The target, from a Pseudonocardia anti-sigma regulatory factor (a Ser/Thr protein kinase): MVEPLRIVLPCEASSAATSRREMRAWLLELCGPDQLCDTCDDLVFAVSEAVTNSIDHAYLTRPTGPVSLRCAVEESPDAASGLAVVVQVGDEGAWRTPPEDPGDRGRGLMMMRASVDAMDVQVHVSGTTVVLRTDLRCPSLVPSGA

The starting design, a 74-residue minibinder: NREAILSNYRAYQALESLILSKAEKTGRFAEARKALKSLQKLMGEKPDPKDLKTPEEFFAYYAKESPELAKVLQ

This is the structural model for those sequences.
């Protein structure tokens, strides 16, 4: 079992690119050494969007707080692989969108939701956590003759 | 370098907003996702295009190297 990924990203414009590189490297250990399957590639995209939203919120309202990225493999009995990845993207900012262009943020959330099997946004007093879940469909993980 | 990184971030936001607005009208979210992934890859390979300032410059720079982006921005 691949160990969970846990990183803390600074609230900086470059952190979305960092999250993509770290997520890709972590997922390649599961999915295959050369390329991610489409499902995993879509997960990297969704994580990048979630990190971008956290940076955008903190950058515009106040330049504080790290962005945390936690990835873990879970059992998923209904998936062909028997496995899912759960990602949590957390920040310490309030998930209050300034009403400059609320349609843009709704479209970003729509794209994240379309890229994973499940998405949940958890708003807390101390910050916001986006939870993304996707069943693994990598060819390397589907048991032969299961 | 920090100024270039911030410029790329703002360029991504501007292009993402345009691409997603078009996708919302057409329903073609899969094409929009491909364009955004292509853009993200280009920004990861060339994270610091230091002299770009206007939306037109960003569109011209990235669309030149991304057929997916060029297509959805037409």
């Amino acid at each position: 079992m691949v160990e969970p990924l846990r990183i803390v990203l600074p609230c900086e414009a470059s952190s979305a690119a960092t999250s993509r590189r770290e997520m890709r490297a972590w997922l390649l250990e599961l999915c295959g050494p050369d390329q991610l399957c489409d499902t995993c590639d879509d997960l990297v995209f969704a994580v990048s969007e979630a990190v971008t939203n956290s940076i955008d919120h903190a950058y515009l309202t106040r330049p504080t707080g790290p962005v945390s990225l936690r990835c873990a493999v879970e059992e998923s009995p209904d998936a062909a692989s028997g496995l899912a990845v759960v990602v949590q993207v957390g920040d310490e900012g309030a998930w209050r969108t300034p009403p400059e262009d609320p349609g843009d943020r709704g479209r970003g959330l729509m794209m994240m939701r379309a890229s994973v099997d499940a998405m949940d946004v958890q708003v807390h007093v101390s910050g916001t956590t986006v939870v993304l879940r996707t069943d693994l469909r990598c060819p390397s993980l589907v048991p032969s003759g299961a | 370098n920090r100024e270039a990184i911030l410029s790329n971030y703002r360029a991504y936001q501007a292009l993402e907003s345009l691409i997603l607005s078009k996708a919302e009208k057409t329903g073609r979210f899969a094409e929009a996702r491909k364009a955004l992934k292509s853009l993200q890859k280009l920004m990861g390979e060339k994270p610091d295009p230091k002299d770009l300032k206007t939306p037109e410059e960003f569109f011209a720079y990235y669309a030149k190297e991304s057929p997916e982006l060029a297509k959805v921005l037409q």

The site is a helical surface of the target. It combines nonpolar side chains, including Phe45, Met110 and Met111, with acidic ones such as Asp41, Asp42 and Glu49 and basic ones such as Arg20 and Arg107. The binder meets it with its first two helices. All structures and binding changes described here are computed predictions, not experimental observations. Each design adds a mutation to the incumbent, the best sequence up to that point.

The first design mutates Glu16 to Lys in helix 1, and its predicted binding far surpasses that of the starting sequence. The glutamate sits close to the target's Glu49, a like charge, whereas the lysine forms a salt bridge with it. Turning repulsion into attraction probably explains the gain, which comes even though binder Leu6 leaves target Tyr59 and binder Tyr9 loses its hydrogen bond to the backbone of target Asp56. Lys16 is carried forward.

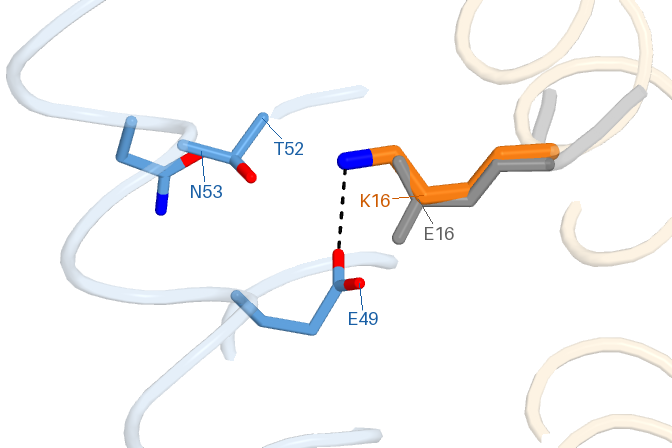
Glu16 to Lys, with the old side chain in gray, the new one in orange, and target Glu49, Thr52 and Asn53 in blue. These views use one predicted model apiece and draw its polar contacts as dashes; only those that persist from model to model count as bonds in the text.

With Leu52 to Phe, in a binder loop, the computed affinity falls far below the incumbent's. Neither side chain makes steady contact with the target. Elsewhere, binder Gln40 gains a backbone hydrogen bond with target Arg20, and binder Arg33 stops packing against target Asp42. These shifts do not explain so large a loss.

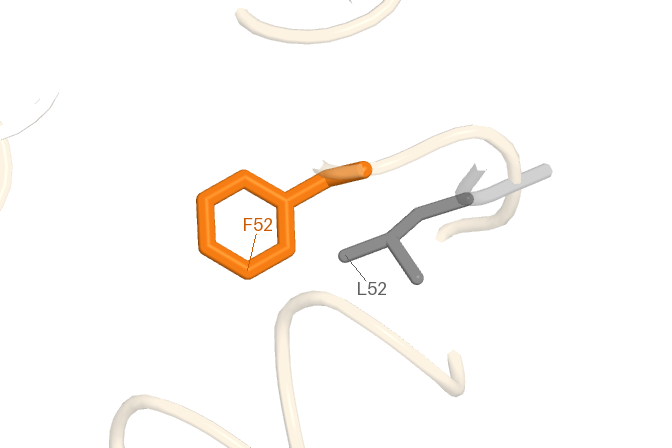
Leu52 to Phe, with the old binder laid onto the new pose and no target residue near enough to draw.

Mutating Tyr12 to Phe in helix 1 is expected to leave the binder much less able to bind. Tyrosine hydrogen-bonds to target Glu49, while phenylalanine, lacking the hydroxyl, finds no lasting partner. The hydroxyl therefore seems to be what this position contributes. A hydrogen bond from binder Arg33 to target Ser115 also disappears.

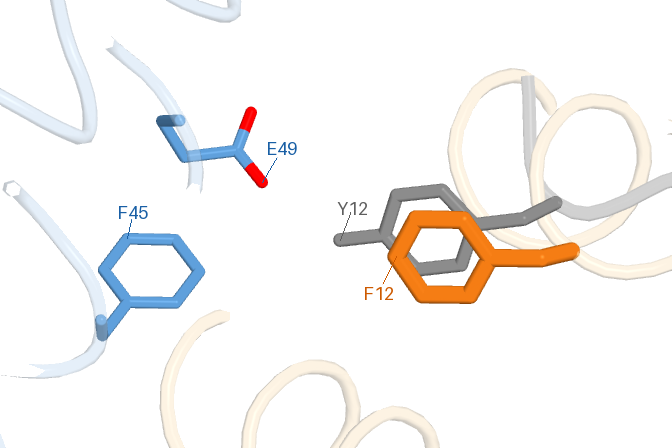
Tyr12 to Phe, with target Phe45 and Glu49.

Predicted binding by the Leu20 to Ser design trails that of the incumbent. From helix 1, leucine rests against target Arg107 and Met111. Serine stays against Arg107 and adds a hydrogen bond to it, but no longer reaches Met111. Although binder Leu36 picks up contact with that methionine, a small polar residue appears to be a poor exchange for leucine's nonpolar bulk.

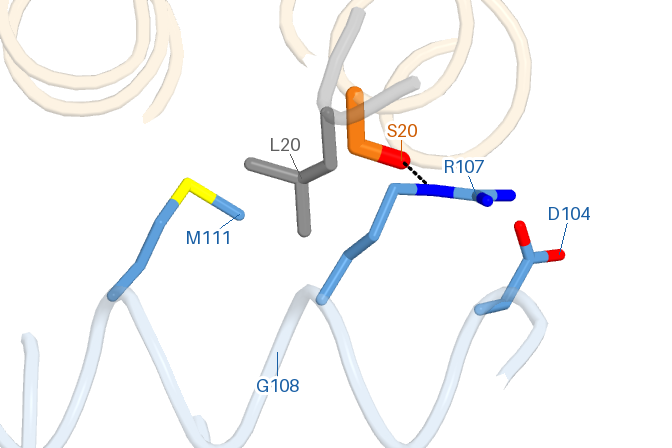
Leu20 to Ser, with target Asp104, Arg107, Gly108 and Met111.

The modelled affinity conferred by Lys37 to His, in helix 2, is far lower than the incumbent's. The lysine lies against target Asp41, Asp42 and Phe45 and forms salt bridges with both aspartates. Histidine still touches Asp42 and Phe45, but it is shorter and mostly uncharged, and the lost salt bridges are the likely cost.

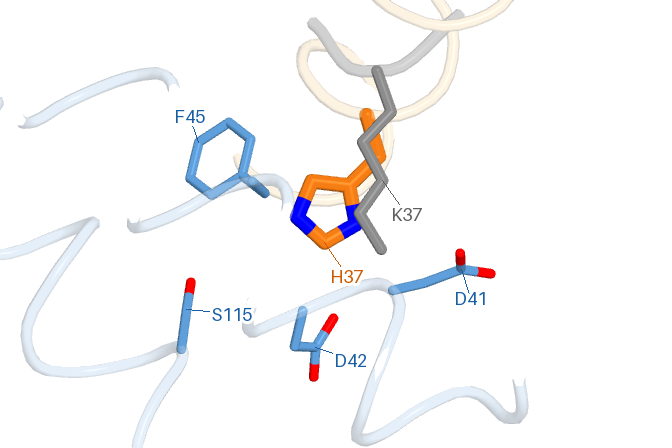
Lys37 to His, with target Asp41, Asp42, Phe45 and Ser115.

Gly44 to Asp, farther along helix 2, is predicted to leave the binder better able to bind. Glycine has no steady contact here, whereas aspartate settles against target Arg20 and forms salt bridges with Arg20 and Arg24, plausibly the source of the gain. Nearby pairings also rearrange: binder Lys37 trades its bridge to target Asp41 for one to Asp38, and binder Lys41 takes up Asp41. This design, carrying Lys16 and Asp44, becomes the incumbent.

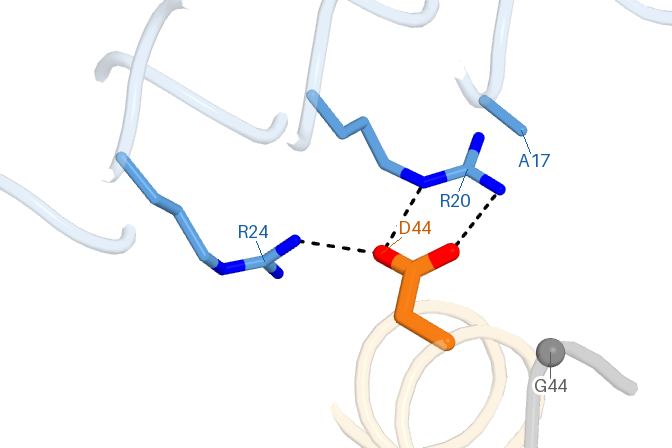
Gly44 to Asp, with target Ala17, Arg20 and Arg24.

After mutating that Asp44 to Gln, computed binding lags far behind the incumbent's. Glutamine touches target Ala17 and hydrogen-bonds to Arg20, but the salt bridges to the arginines are gone, and the new pairings of binder Lys37 and Lys41 are undone. This suggests that the basic patch calls for a negative charge, and that polarity alone is not enough.

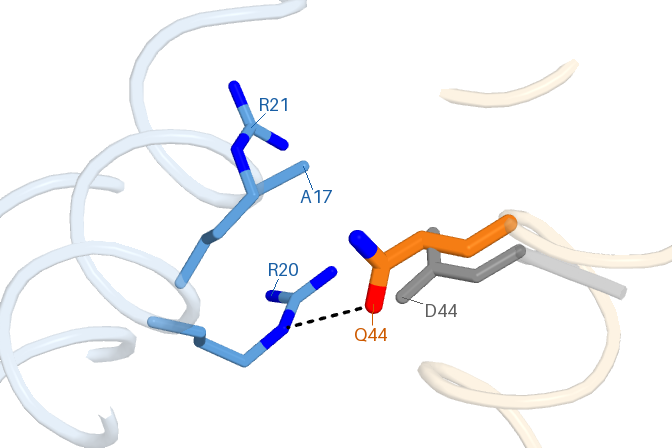
Asp44 to Gln, with the old binder laid onto the new pose, beside target Ala17, Arg20 and Arg21.

The predicted affinity conferred by Lys37 to Asn trails that of the incumbent. Asparagine keeps contact with target Phe45, but offers only a hydrogen bond to Asp42 where lysine has salt bridges to Asp38 and Asp42. A neutral amide seems to be just a partial substitute for the charge.

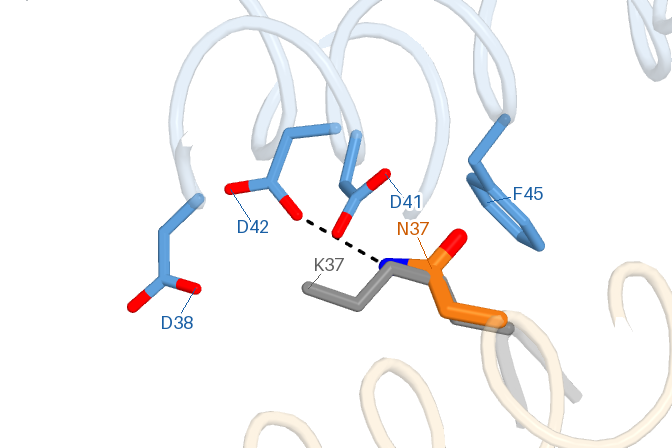
Lys37 to Asn, with target Asp38, Asp41, Asp42 and Phe45.

Ser17 to Arg, in helix 1, is expected to leave the binder about as able to bind as before. A hydrogen bond to target Asp104 becomes a salt bridge, whose benefit may be offset by the cost of ordering a long side chain. Binder Arg33 also loses its bond to target Ser115, so that loss need not signal a weaker design. Ser17 stays.

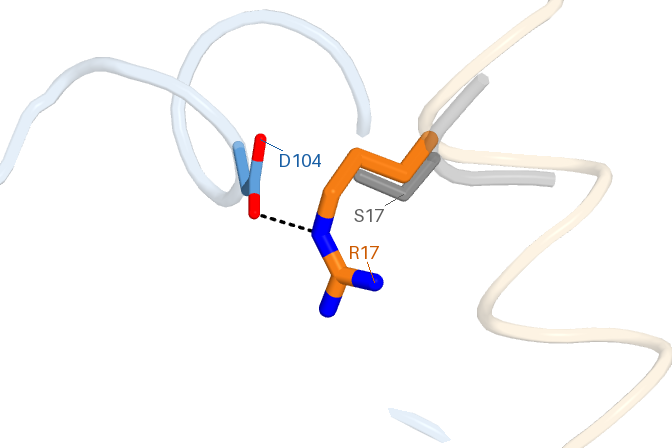
Ser17 to Arg, with target Asp104.

Modelled binding by the Leu6 to Gln design resembles that of the incumbent. Either side chain, early in helix 1, only grazes target Ala13, so there is probably little to gain or lose. The leucine is retained.

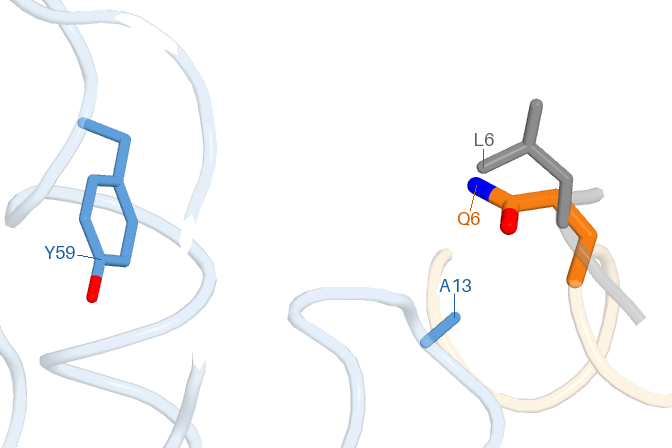
Leu6 to Gln, with target Ala13 and Tyr59.

Leu36 to Phe, in helix 2, gives a predicted affinity far below the incumbent's. Both residues sit against target Phe45 and Met111, but with phenylalanine, binder Lys37 loses its salt bridge to target Asp38, and binder Arg33 its bond to target Ser115. The larger, rigid ring may fit this space poorly and disturb its neighbours on the helix.

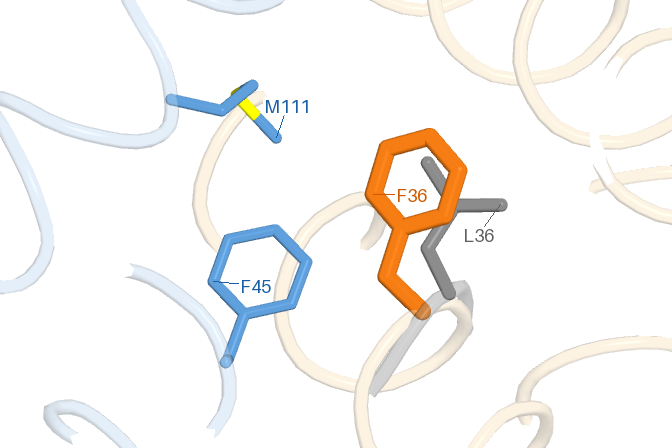
Leu36 to Phe, with target Phe45 and Met111.

Lys37 to Tyr is predicted to leave the binder much less able to bind. Tyrosine gives up the salt bridges to target Asp38 and Asp42 and only brushes Phe45, while binder Phe29 comes away from target Met110. An aromatic ring appears to replace neither the lysine's charge nor the packing of its flexible stem.

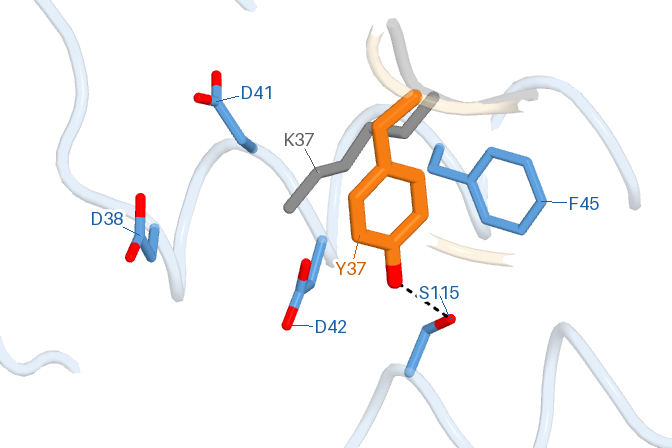
Lys37 to Tyr, with target Asp38, Asp41, Asp42, Phe45 and Ser115.

Computed binding by the Lys37 to Ala design falls far short of the incumbent's. Alanine still meets target Phe45 but reaches none of the aspartates, and binder Asp44 no longer packs against target Arg20. Since small and large replacements both lose ground, the missing positive charge is the likeliest common cause.

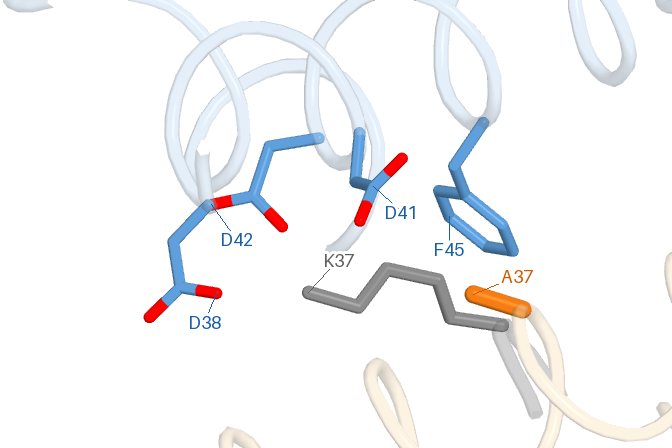
Lys37 to Ala, with target Asp38, Asp41, Asp42 and Phe45.

The expected affinity with Tyr12 to Lys is lower than the incumbent's. Lysine could in principle pair with target Glu49, but it makes no steady contact, and the tyrosine's hydrogen bond goes unreplaced. Binder Ile5 also parts from target Ser14, and binder Lys37 from target Asp38. A complementary charge apparently needs the geometry to reach its partner.

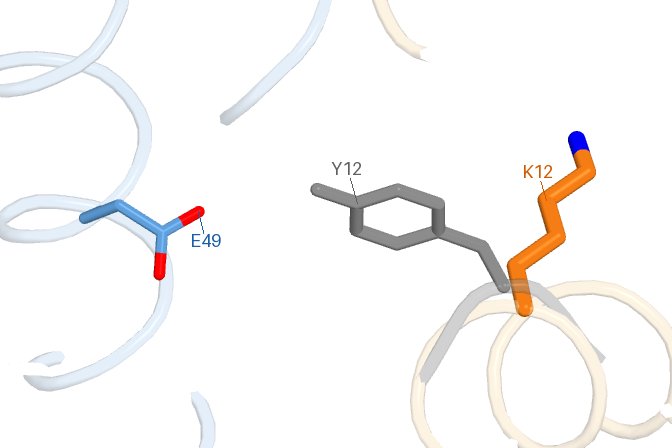
Tyr12 to Lys, with target Glu49.

Gln40 to Val, in helix 2, is predicted to make the binder better able to bind. Valine keeps the glutamine's packing against target Arg20 and Phe45 while giving up hydrogen bonds to Ser48 and Glu49. The contacts alone do not explain the gain, but a compact nonpolar group may suit the edge of Phe45 better than a flexible amide that must shed water. Val40 joins Lys16 and Asp44 in the incumbent.

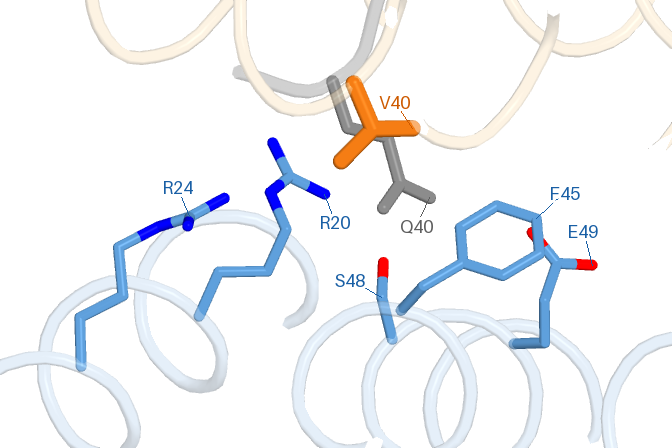
Gln40 to Val, with target Arg20, Arg24, Phe45, Ser48 and Glu49.

Predicted binding by the Leu73 to Met design is about level with the incumbent's. This loop position near the binder's C-terminus has no lasting contact with the target in either form, and the mutation is not kept.

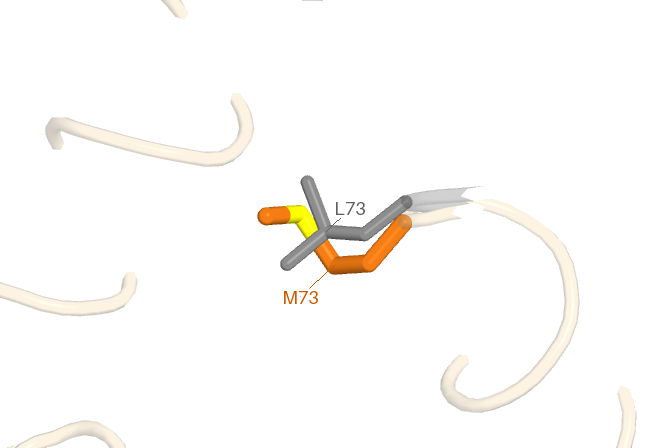
Leu73 to Met, with no target residue near enough to draw.

The modelled affinity conferred by Leu6 to Asp roughly equals the incumbent's. Aspartate, like leucine and glutamine, merely skims target Ala13, so this position seems to tolerate nonpolar, polar and acidic side chains alike. Leu6 remains.

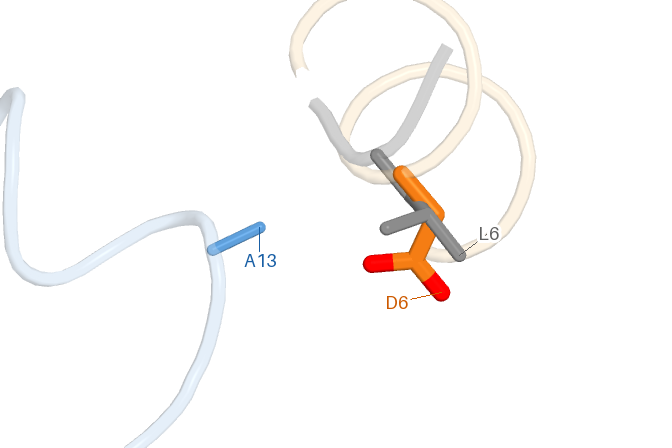
Leu6 to Asp, with target Ala13.

The best design overall combines Glu16 to Lys, Gly44 to Asp and Gln40 to Val. Its interface is modelled with confidence, and its predicted binding is far better than that of the starting design.

Its sequence: NREAILSNYRAYQALKSLILSKAEKTGRFAEARKALKSLVKLMDEKPDPKDLKTPEEFFAYYAKESPELAKVLQ

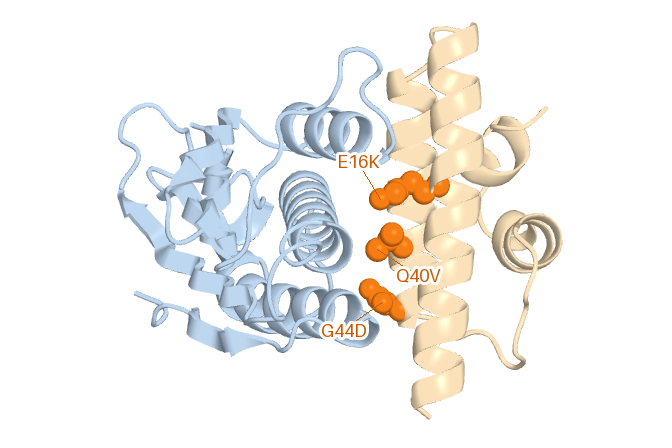
The final complex, with the target in pale blue, the binder in pale orange and the side chains that differ from the start as orange spheres.

The predictions favor a binder that matches the target's charges patch by patch. That means lysine at binder position 16 for target Glu49, lysine at 37 for target Asp38 and Asp42, and aspartate at 44 for target Arg20 and Arg24. Position 12 does best with tyrosine, whose hydroxyl also engages Glu49. Around target Phe45 and Met111, the predictions favor moderately sized aliphatic side chains: leucine at binder positions 20 and 36, and valine at 40. Binder Ile5, Tyr9 and Phe29 add packing, and Glu24, Arg33 and Lys41 add salt bridges, though no mutation tests these directly.

The choices to avoid, by the same predictions, are an acid at binder position 16, a neutral residue at 37 or 44, loss of the hydroxyl at 12, a small polar residue at 20, and phenylalanine at 36 or at loop position 52. The substitutions tried at positions 6, 17 and 73 make little predicted difference.